Target, a protein-tyrosine-phosphatase from Spirochaetota (possibly one domain of a longer protein): MYNVMFICTGNICRSPLAHAVMEQLVKEQGLEKSVSVDSSGTDAWHSGEMTDSRMRTTAARHGVKVHHRAQRLSAADFAKFNLLLVMDSQNYRNAVSLAKTPQERDKVKMFREFDPQGTGDVPDPWYGDMTDFETVWTMVDRTCRALLDEIKTRI
Starting binder, a 93-residue minibinder: GRKLSKKDKEYIRSVFDILMYVARELGVLNDEQMDQLADILFPVIKKYAEKLSNEEAAAKMYEDAVKFMIKQGVDEEDIEKFGELFEKYLKKL

Backbone model:
Amino acid sequence: MYNVMFICTGNICRSPLAHAVMEQLVKEQGLEKSVSVDSSGTDAWHSGEMTDSRMRTTAARHGVKVHHRAQRLSAADFAKFNLLLVMDSQNYRNAVSLAKTPQERDKVKMFREFDPQGTGDVPDPWYGDMTDFETVWTMVDRTCRALLDEIKTRI
Amino acid sequence: GRKLSKKDKEYIRSVFDILMYVARELGVLNDEQMDQLADILFPVIKKYAEKLSNEEAAAKMYEDAVKFMIKQGVDEEDIEKFGELFEKYLKKL
């Protein structure tokens, strides 16, 4: 089983979207017994909350259902997951601060390292409008597709 | 109007985060009501934050959250707990 975790700050917008998109792609390609997906946040403020309703609406317009409740990234996740993908540089710093060994730190990568259109942050749409949520959708969908192709070479 | 600094935006986001957290911890609102609470707070953030001080914006967000909770039938004891926890976390900002 290849285990992937997506991480943003609150686990209410960017990482639950990537989680849902990847989970649907895994199912569509018949990889449920080979790839497992989860998501978390570097903060605990939203733990237990449903994903942001604006993000759920955006995903639904593209045929993706998001049912994730936010959770906080924990030290135990470094043992469980093969790859920990952070949405922005602040998320990166906070995630690696929980890593206890170089091997655990090496699991943390910027999500957009897998984006065929270039690296960088996934912008936080929280202050934005629905066009900002659509921008995040496009970036996440594109990157998740390329990411799954890469993961398939590792299983 | 006045443009919000990065620090002002972070403060307002933290106020929102705290209000949602405390409402969730008290367990007095269901998922739909939590979505409605967030929808009530977004206009304060976008419409009023540039016209109000950070302290005034936080107070407005708190007042609107309490009014919503009253309309939902949240009892006075839980509203008092909400206010106490909100103030506790706000002081850490």

Enzymes of this class remove phosphate from phosphorylated tyrosines. Every structure and every ranking described here is computed; nothing has been tested at the bench, so whether any of these designs binds is unknown.

The binder meets the target mainly through helices 1 and 2. On the target, the site combines a loop running from Asp43 to Met50, a helical stretch with Ser53, Arg54 and Arg56, the nearby Arg69, and a second loop holding Asp124, Trp126 and Tyr127. It is rich in aromatic rings and in charges of both signs.

In the starting model, helix 1 of the binder carries Arg13, which forms a salt bridge with target Asp124 and lies against Trp126. Phe16 contacts His46 and Trp126, while Ile18 and Tyr21 cover Trp45. Asp17 hydrogen-bonds to His46 but sits near the like-charged Asp43. Arg24 hydrogen-bonds to the backbone of Gly48, with the like-charged Arg69 close by. From helix 2, Asp31 and Asp35 form salt bridges with Arg69 and Arg56, and Phe42 covers Arg54 and Trp126. Tyr89, on helix 4, adds a contact with Trp45.

Each design below changes the working design, meaning the best-ranked one so far.

Design 1: M20S

M20S, applied to the starting binder, yields a predicted binder equivalent to it, and the working design stays as it was. Met20, on helix 1, rests against target His46. Ser20 only grazes His46 and Glu49, while binder Arg24 gives up its bond to Gly48 and pairs with Glu49 instead. The modelled interface seems to tolerate the shorter side chain, perhaps because the new charge pair offsets the lost contact.

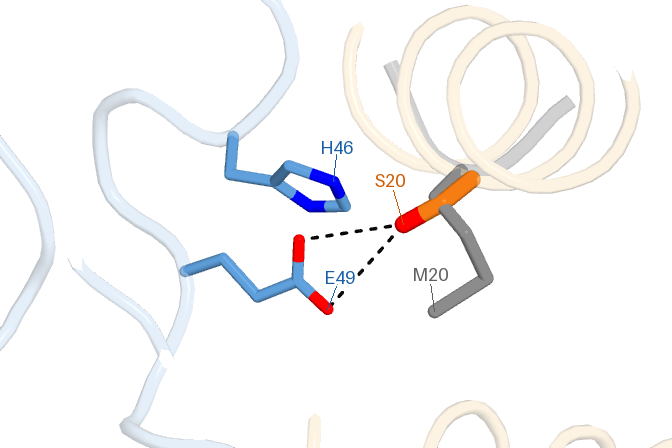
Close-up of M20S beside target residues His46 and Glu49, with the old side chain in gray, the new one in orange and the target in blue. These views use one predicted model apiece and draw its polar contacts as dashes; some don't hold up in repeat predictions, and the text doesn't count them.

Design 2: M20S and F42H

I'd call M20S with F42H a predicted winner for binding the target, and the pair becomes the working design. Position 42 is on helix 2. Phe42 lies against target Arg54 and Trp126; His42 keeps both contacts and adds a hydrogen bond to Arg54. Since M20S alone is neutral, F42H probably accounts for most of the gain, plausibly because histidine is aromatic and polar at once. Binder Lys46 also comes to rest on Tyr127.

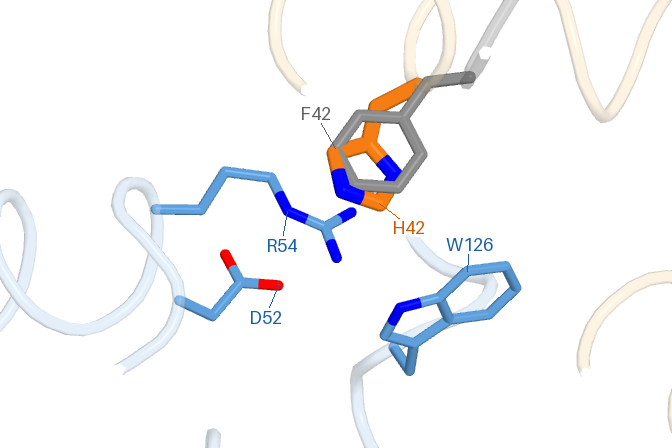
Close-up of F42H with target residues Asp52, Arg54 and Trp126.

Design 3: S20P and D39E

Against the target, the variant with S20P and D39E is predicted to perform worse than the working design, and it is dropped. Pro20 retains only a faint contact with target Glu49. On helix 2, Asp39 hydrogen-bonds to Ser53, but the longer Glu39 merely brushes it. Proline fits poorly inside a helix, which may contribute, though the two changes cannot be separated.

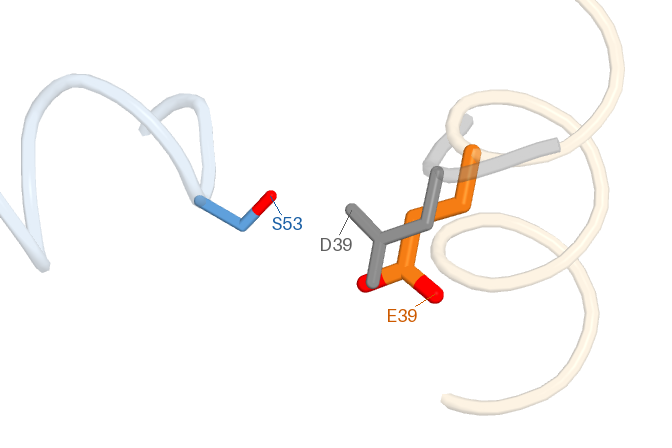
Close-up of D39E with target residue Ser53.

Design 4: F16H and Y21H

Modeling suggests that, upon F16H and Y21H, the binder gains affinity for the target, and both changes are carried forward. Both positions are on helix 1. Phe16 spans target His46 and Trp126; His16 keeps only Trp126. Tyr21 lies on Trp45, and His21 does too, while its side chain also hydrogen-bonds to the Trp45 backbone. Binder Leu4 and Ile12 lose contact with Tyr127, so the gain comes despite less packing there. The new polar bond at position 21 is a likely contributor, but neither change is tested alone.

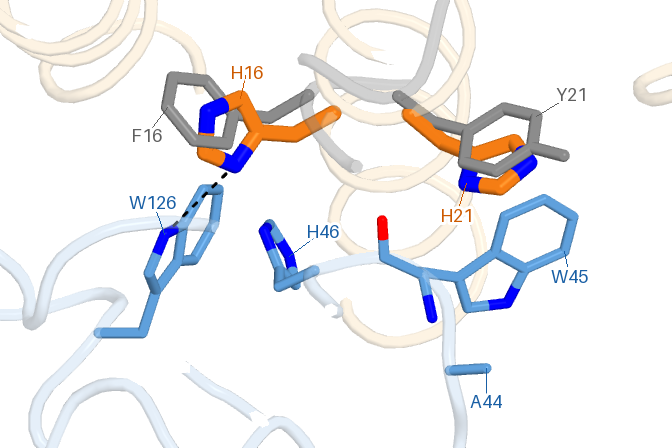
Close-up of F16H and Y21H with target residues Ala44, Trp45, His46 and Trp126.

Design 5: E10P and D39L

The predicted binding of the variant with E10P and D39L falls far below that of the working design, which is kept. Glu10, on helix 1, has only a slight contact with target Tyr127, and so does Pro10. Leu39 gains a contact with Arg54 where Asp39 just grazes Ser53. Next to the proline, however, Lys9 loses its backbone hydrogen bond and its packing against Tyr127, though it forms a salt bridge with Asp43. A proline disturbing helix 1 is a reasonable suspect, but Leu39 may share the blame.

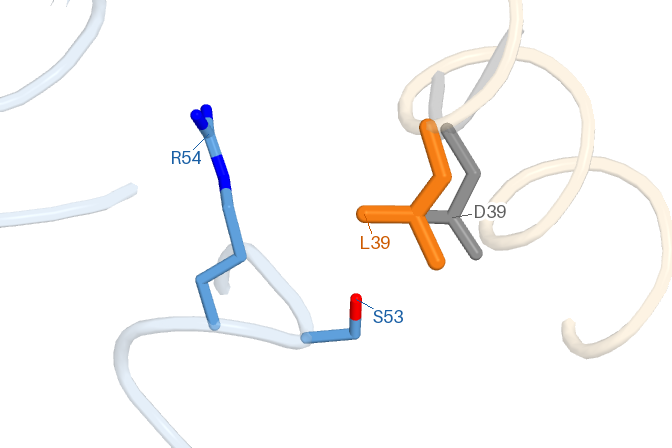
Close-up of D39L with target residues Ser53 and Arg54.

Design 6: S20M and Y48D

S20M and Y48D, applied together to the working design, yield a binder predicted to be looser, so neither is kept. S20M restores the original methionine, which now only skims target Glu49. Tyr48, on helix 2, has no steady contact with the target, and neither does Asp48. Binder Asp17 and Ile45 pick up contacts with His46 and Trp126, yet the ranking drops. The contacts do not explain this.

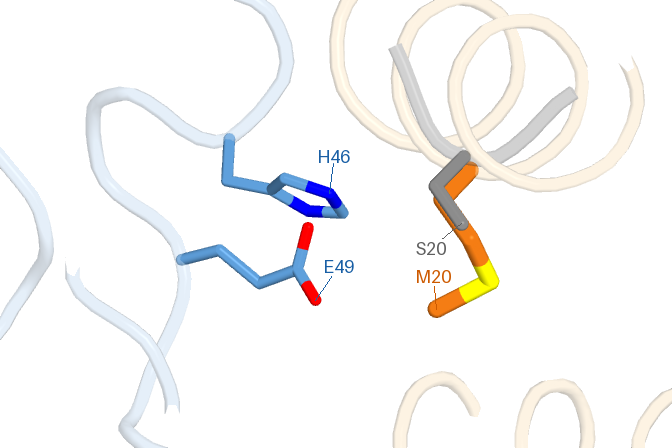
Close-up of S20M with target residues His46 and Glu49.

Design 7: R13H and D17E

I'd call R13H with D17E a clear loser for predicted binding, much worse than the working design, which stays in place. Arg13 pairs with target Asp124 and lies on Trp126 and Tyr127. His13 keeps the two aromatic contacts and gains a backbone hydrogen bond to Tyr127, but the salt bridge is gone. Glu17 still hydrogen-bonds to His46, still sits near the like-charged Asp43, and adds packing on His46. The missing salt bridge is the likelier cause, though the design does not isolate it.

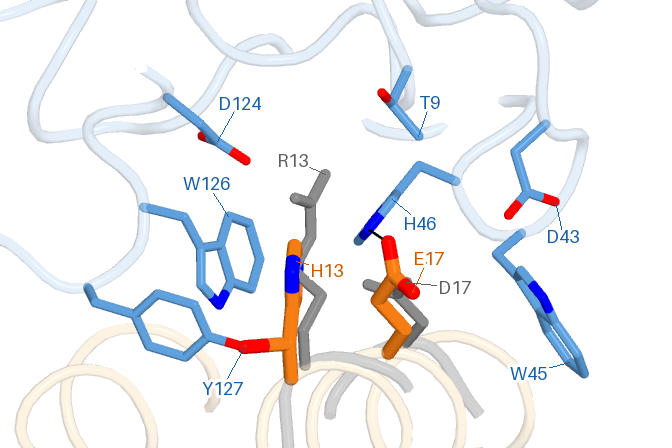
Close-up of R13H and D17E with target residues including Asp43, His46, Asp124, Trp126 and Tyr127.

Design 8: D17E and R24M

Against the target, the variant with D17E and R24M is predicted to perform worse than the working design, and it is set aside. Glu17 keeps the hydrogen bond to target His46 and is no longer listed close to Asp43. At position 24, farther along helix 1, Met24 still covers Gly48 and Glu49 but cannot replace arginine's hydrogen bond to the Gly48 backbone. That lost polar contact may matter, although Glu17 could be equally responsible.

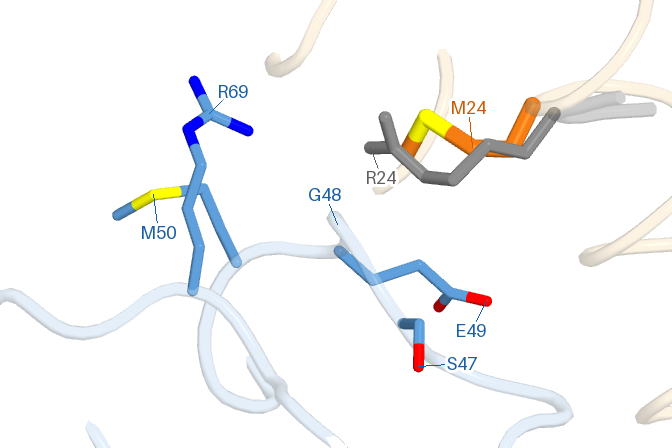
Close-up of R24M with target residues Ser47, Gly48, Glu49, Met50 and Arg69.

Design 9: E10R and H42Y

Modeling suggests that, upon E10R and H42Y, the binder loses affinity for the target, and the working design is unchanged. Arg10 has no steady contact, where Glu10 just touches target Tyr127. Tyr42 looks well placed: it hydrogen-bonds to Asp52 and Arg54 and covers Arg54 and Trp126. By contact count it should do well, so the contacts do not explain the drop.

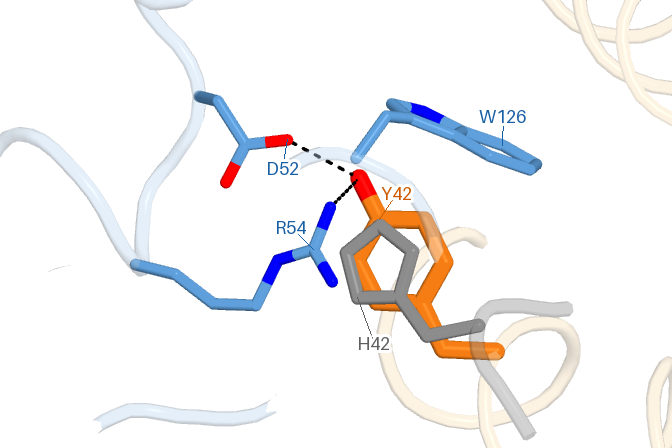
Close-up of H42Y with target residues Asp52, Arg54 and Trp126.

Design 10: R24H

The predicted binding of the R24H variant outperforms that of the working design, and His24 is carried forward. Arg24 hydrogen-bonds to the target's Gly48 backbone but lies near the positively charged Arg69. His24 gives up that bond, keeps its packing on Gly48 and Glu49, and is no longer listed as a like charge beside Arg69. Binder Ser20 now hydrogen-bonds to Glu49. Easing the repulsion may help, but it cannot be sufficient on its own if Met24, which also removes it, was at fault in the earlier pair.

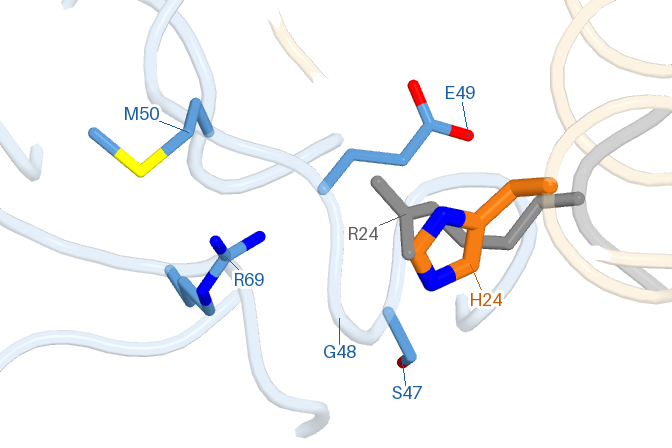
Close-up of R24H with target residues Ser47, Gly48, Glu49, Met50 and Arg69.

Design 11: E10P and S20Q

E10P and S20Q, applied to this binder, yield one predicted to be far looser than the working design, and both are discarded. Pro10 again has only a slight contact with target Tyr127. Gln20 loses the hydrogen bond that Ser20 makes to Glu49, and binder Asp17 no longer rests on Trp45. As before, proline within helix 1 is a plausible culprit, but the longer Gln20 cannot be cleared.

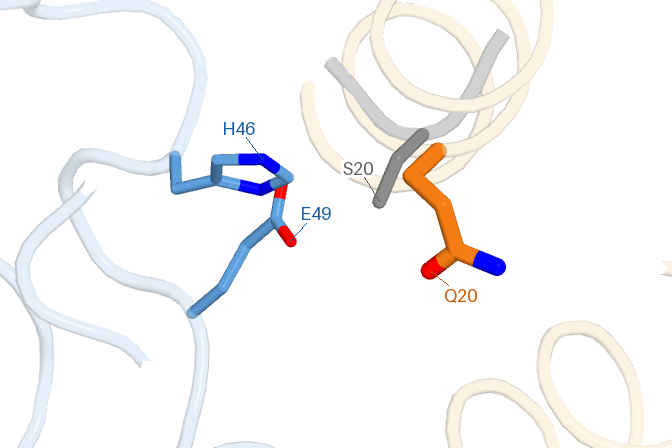
Close-up of S20Q with target residues His46 and Glu49.

Design 12: H21Y and H42F

I'd call H21Y with H42F a heavy loser for predicted binding, and the working design keeps both histidines. These changes restore the original aromatics. Tyr21 stays on target Trp45 but loses the hydrogen bond to its backbone. Phe42 covers Asp52, Arg54 and Trp126 but loses the hydrogen bond to Arg54. Packing is kept or extended while polar bonds disappear, which suggests that those bonds matter here.

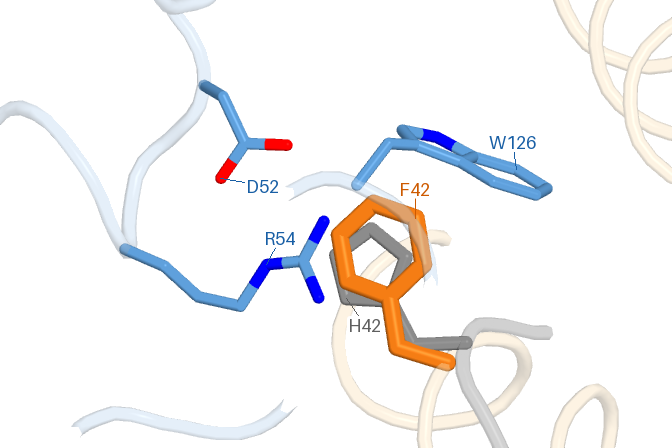
Close-up of H42F with target residues Asp52, Arg54 and Trp126.

Design 13: H16R and H24Y

Against the target, the variant with H16R and H24Y is predicted to perform worse than the working design, so neither change is kept. Arg16 still lies on target Trp126, as His16 does. Tyr24 keeps its contacts with Gly48 and Glu49 and adds a hydrogen bond to the Gly48 backbone. Nothing listed is lost, so the contacts leave the result unexplained.

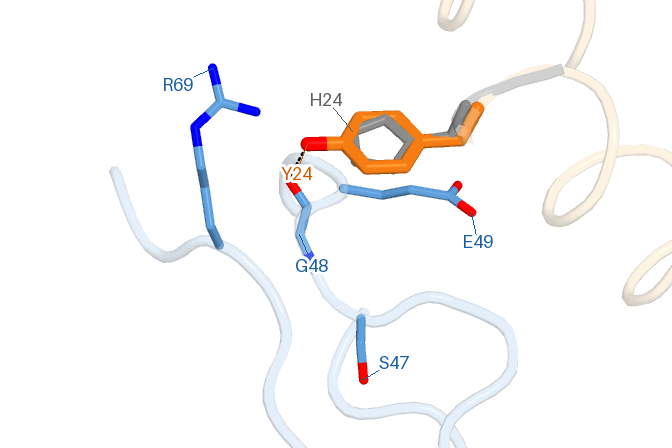
Close-up of H24Y with target residues Ser47, Gly48, Glu49 and Arg69.

Design 14: R13L

Modeling suggests that, upon R13L, the binder loses much of its affinity for the target, and Arg13 stays. Here the change stands alone. Leu13 keeps contact with target Tyr127 but loses the salt bridge with Asp124 and the packing on Trp126. Around it, binder Lys9 leaves Tyr127 and Ser20 loses its bond to Glu49. An uncharged leucine cannot pair with Asp124, which probably explains much of the fall.

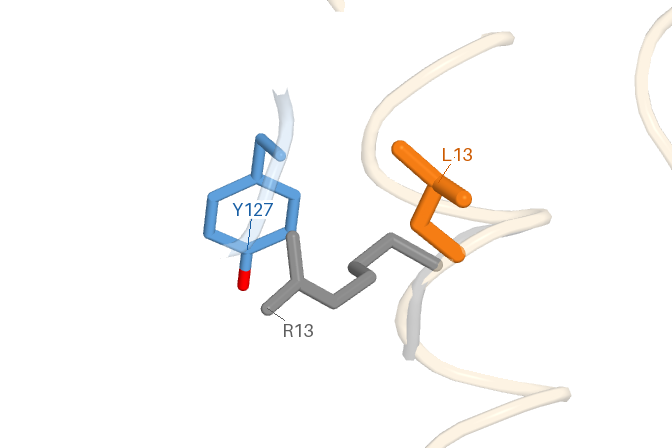
Close-up of R13L near target residue Tyr127, with the old binder laid onto the new pose.

Design 15: I18M and M34Y

The predicted binding of the variant with I18M and M34Y falls far short of the working design's, and both changes are dropped. Ile18, on helix 1, sits against target Trp45; Met18 has no steady contact. On helix 2, Tyr34 gains a hydrogen bond to Glu49, where Met34 only grazes it. Losing the hydrophobic contact with Trp45 may outweigh that bond, though the bulk of Tyr34 could also do harm.

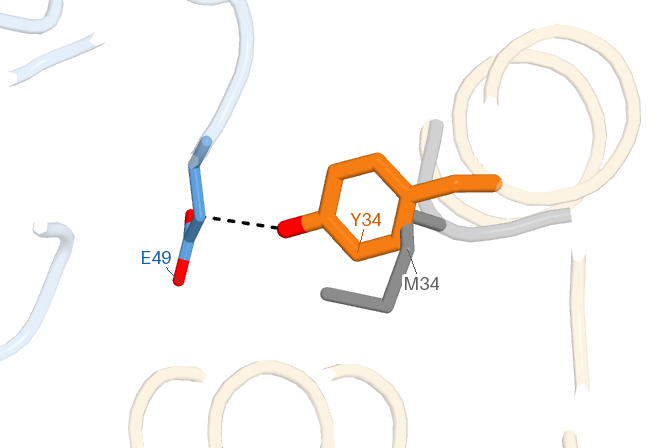
Close-up of M34Y with target residue Glu49.

Design 16: K88E

K88E, applied to this binder, yields one predicted to be equivalent to the working design, which is left unchanged. Position 88 is on helix 4, and neither Lys88 nor Glu88 has a steady contact with the target. Even a full reversal of charge appears to matter little this far from the interface.

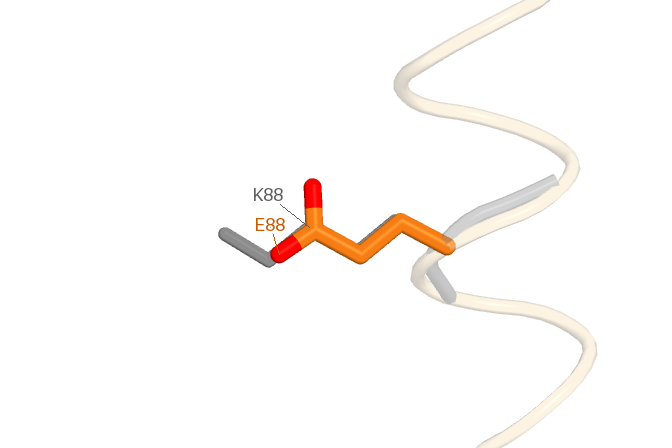
Close-up of K88E, where no target residue is close enough to be drawn.

Design 17: H16D and K91A

I'd call H16D with K91A a predicted winner for binding the target, and the pair enters the working design. His16 rests on target Trp126; Asp16 does too, and adds hydrogen bonds to Trp126 and Tyr127. Position 91, on helix 4, has no steady contact before or after. Binder Val44 gains Tyr127, while Lys9 loses it and Ser20 loses its bond to Glu49. The new polar bonds make H16D the likelier source of the gain, though K91A is not tested separately.

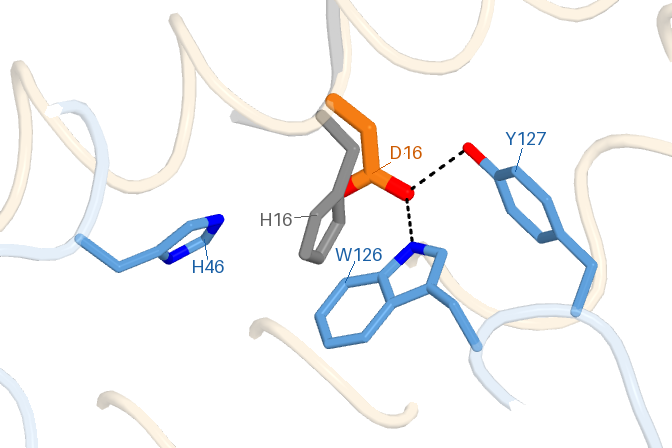
Close-up of H16D with target residues His46, Trp126 and Tyr127.

Design 18: D17L and M34Y

Against the target, the variant with D17L and M34Y is predicted to perform far worse than the working design, and it is rejected. Asp17 hydrogen-bonds to target His46 and lies on Trp45, despite its closeness to Asp43. With both changes in place the model settles on no reliable pose, so the new contacts cannot be read. Leucine cannot supply the hydrogen bond to His46, a plausible part of the problem, but Tyr34 is present as well.

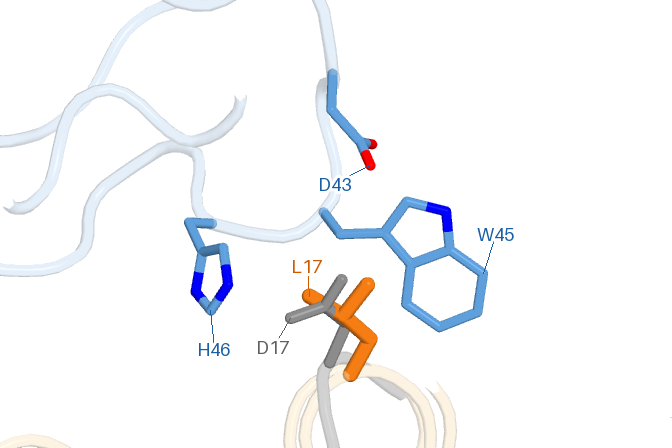
Close-up of D17L with target residues Asp43, Trp45 and His46.

What the target wants

The best design overall is the one that gained H16D and K91A. It differs from the starting binder by F16D, M20S, Y21H, R24H, F42H and K91A, and it is predicted to rank far better.

Best design: GRKLSKKDKEYIRSVDDILSHVAHELGVLNDEQMDQLADILHPVIKKYAEKLSNEEAAAKMYEDAVKFMIKQGVDEEDIEKFGELFEKYLAKL

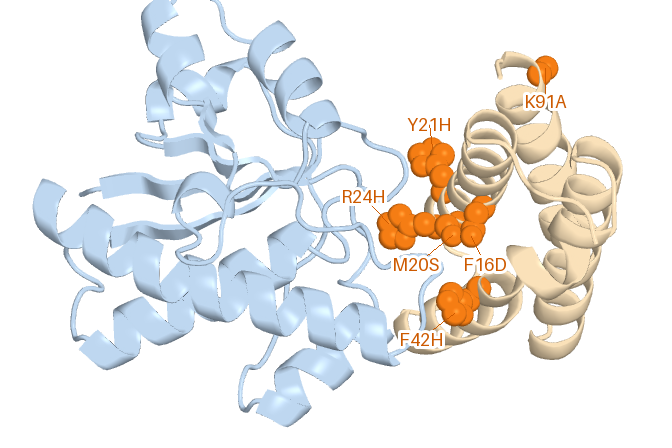
The whole complex, with the target in pale blue, the binder in pale orange and the side chains that differ from the start as orange spheres.

The predictions favor a binder whose helix 1 presents polar and charged side chains to the target's two loops, with some hydrophobic cover for Trp45. Position 13 has the clearest requirement: an arginine to pair with Asp124. Leucine alone costs a great deal, and histidine does badly too, though alongside D17E. Position 16 favors a short acidic side chain that can hydrogen-bond around Trp126 and Tyr127. Position 17 seems to want aspartate, since every design with glutamate or leucine there ranks lower, always with a partner change.

Around Trp45, Ile18 and His21 look worth keeping, the first for its hydrophobic contact and the second for its hydrogen bond to the backbone. At position 24, near Gly48, Glu49 and Arg69, histidine is favored over arginine in a direct comparison; methionine and tyrosine appear only in weaker pairs. On helix 2, His42 serves Arg54 and Trp126 better than phenylalanine does, and tyrosine gives no sign of improving on it. Asp31 and Asp35 keep their salt bridges with Arg69 and Arg56 in the best model; they are never varied, so their value is inferred from charge alone.

Some things are best avoided. Proline within helix 1 appears only in designs that lose ground, although never by itself. Serine at position 20 is adequate, and larger replacements bring no predicted benefit. More packing is also no guarantee: several variants gain contacts and still rank lower. For this site, the predictions reward well-matched charges and hydrogen bonds around the aromatic residues more reliably than added bulk.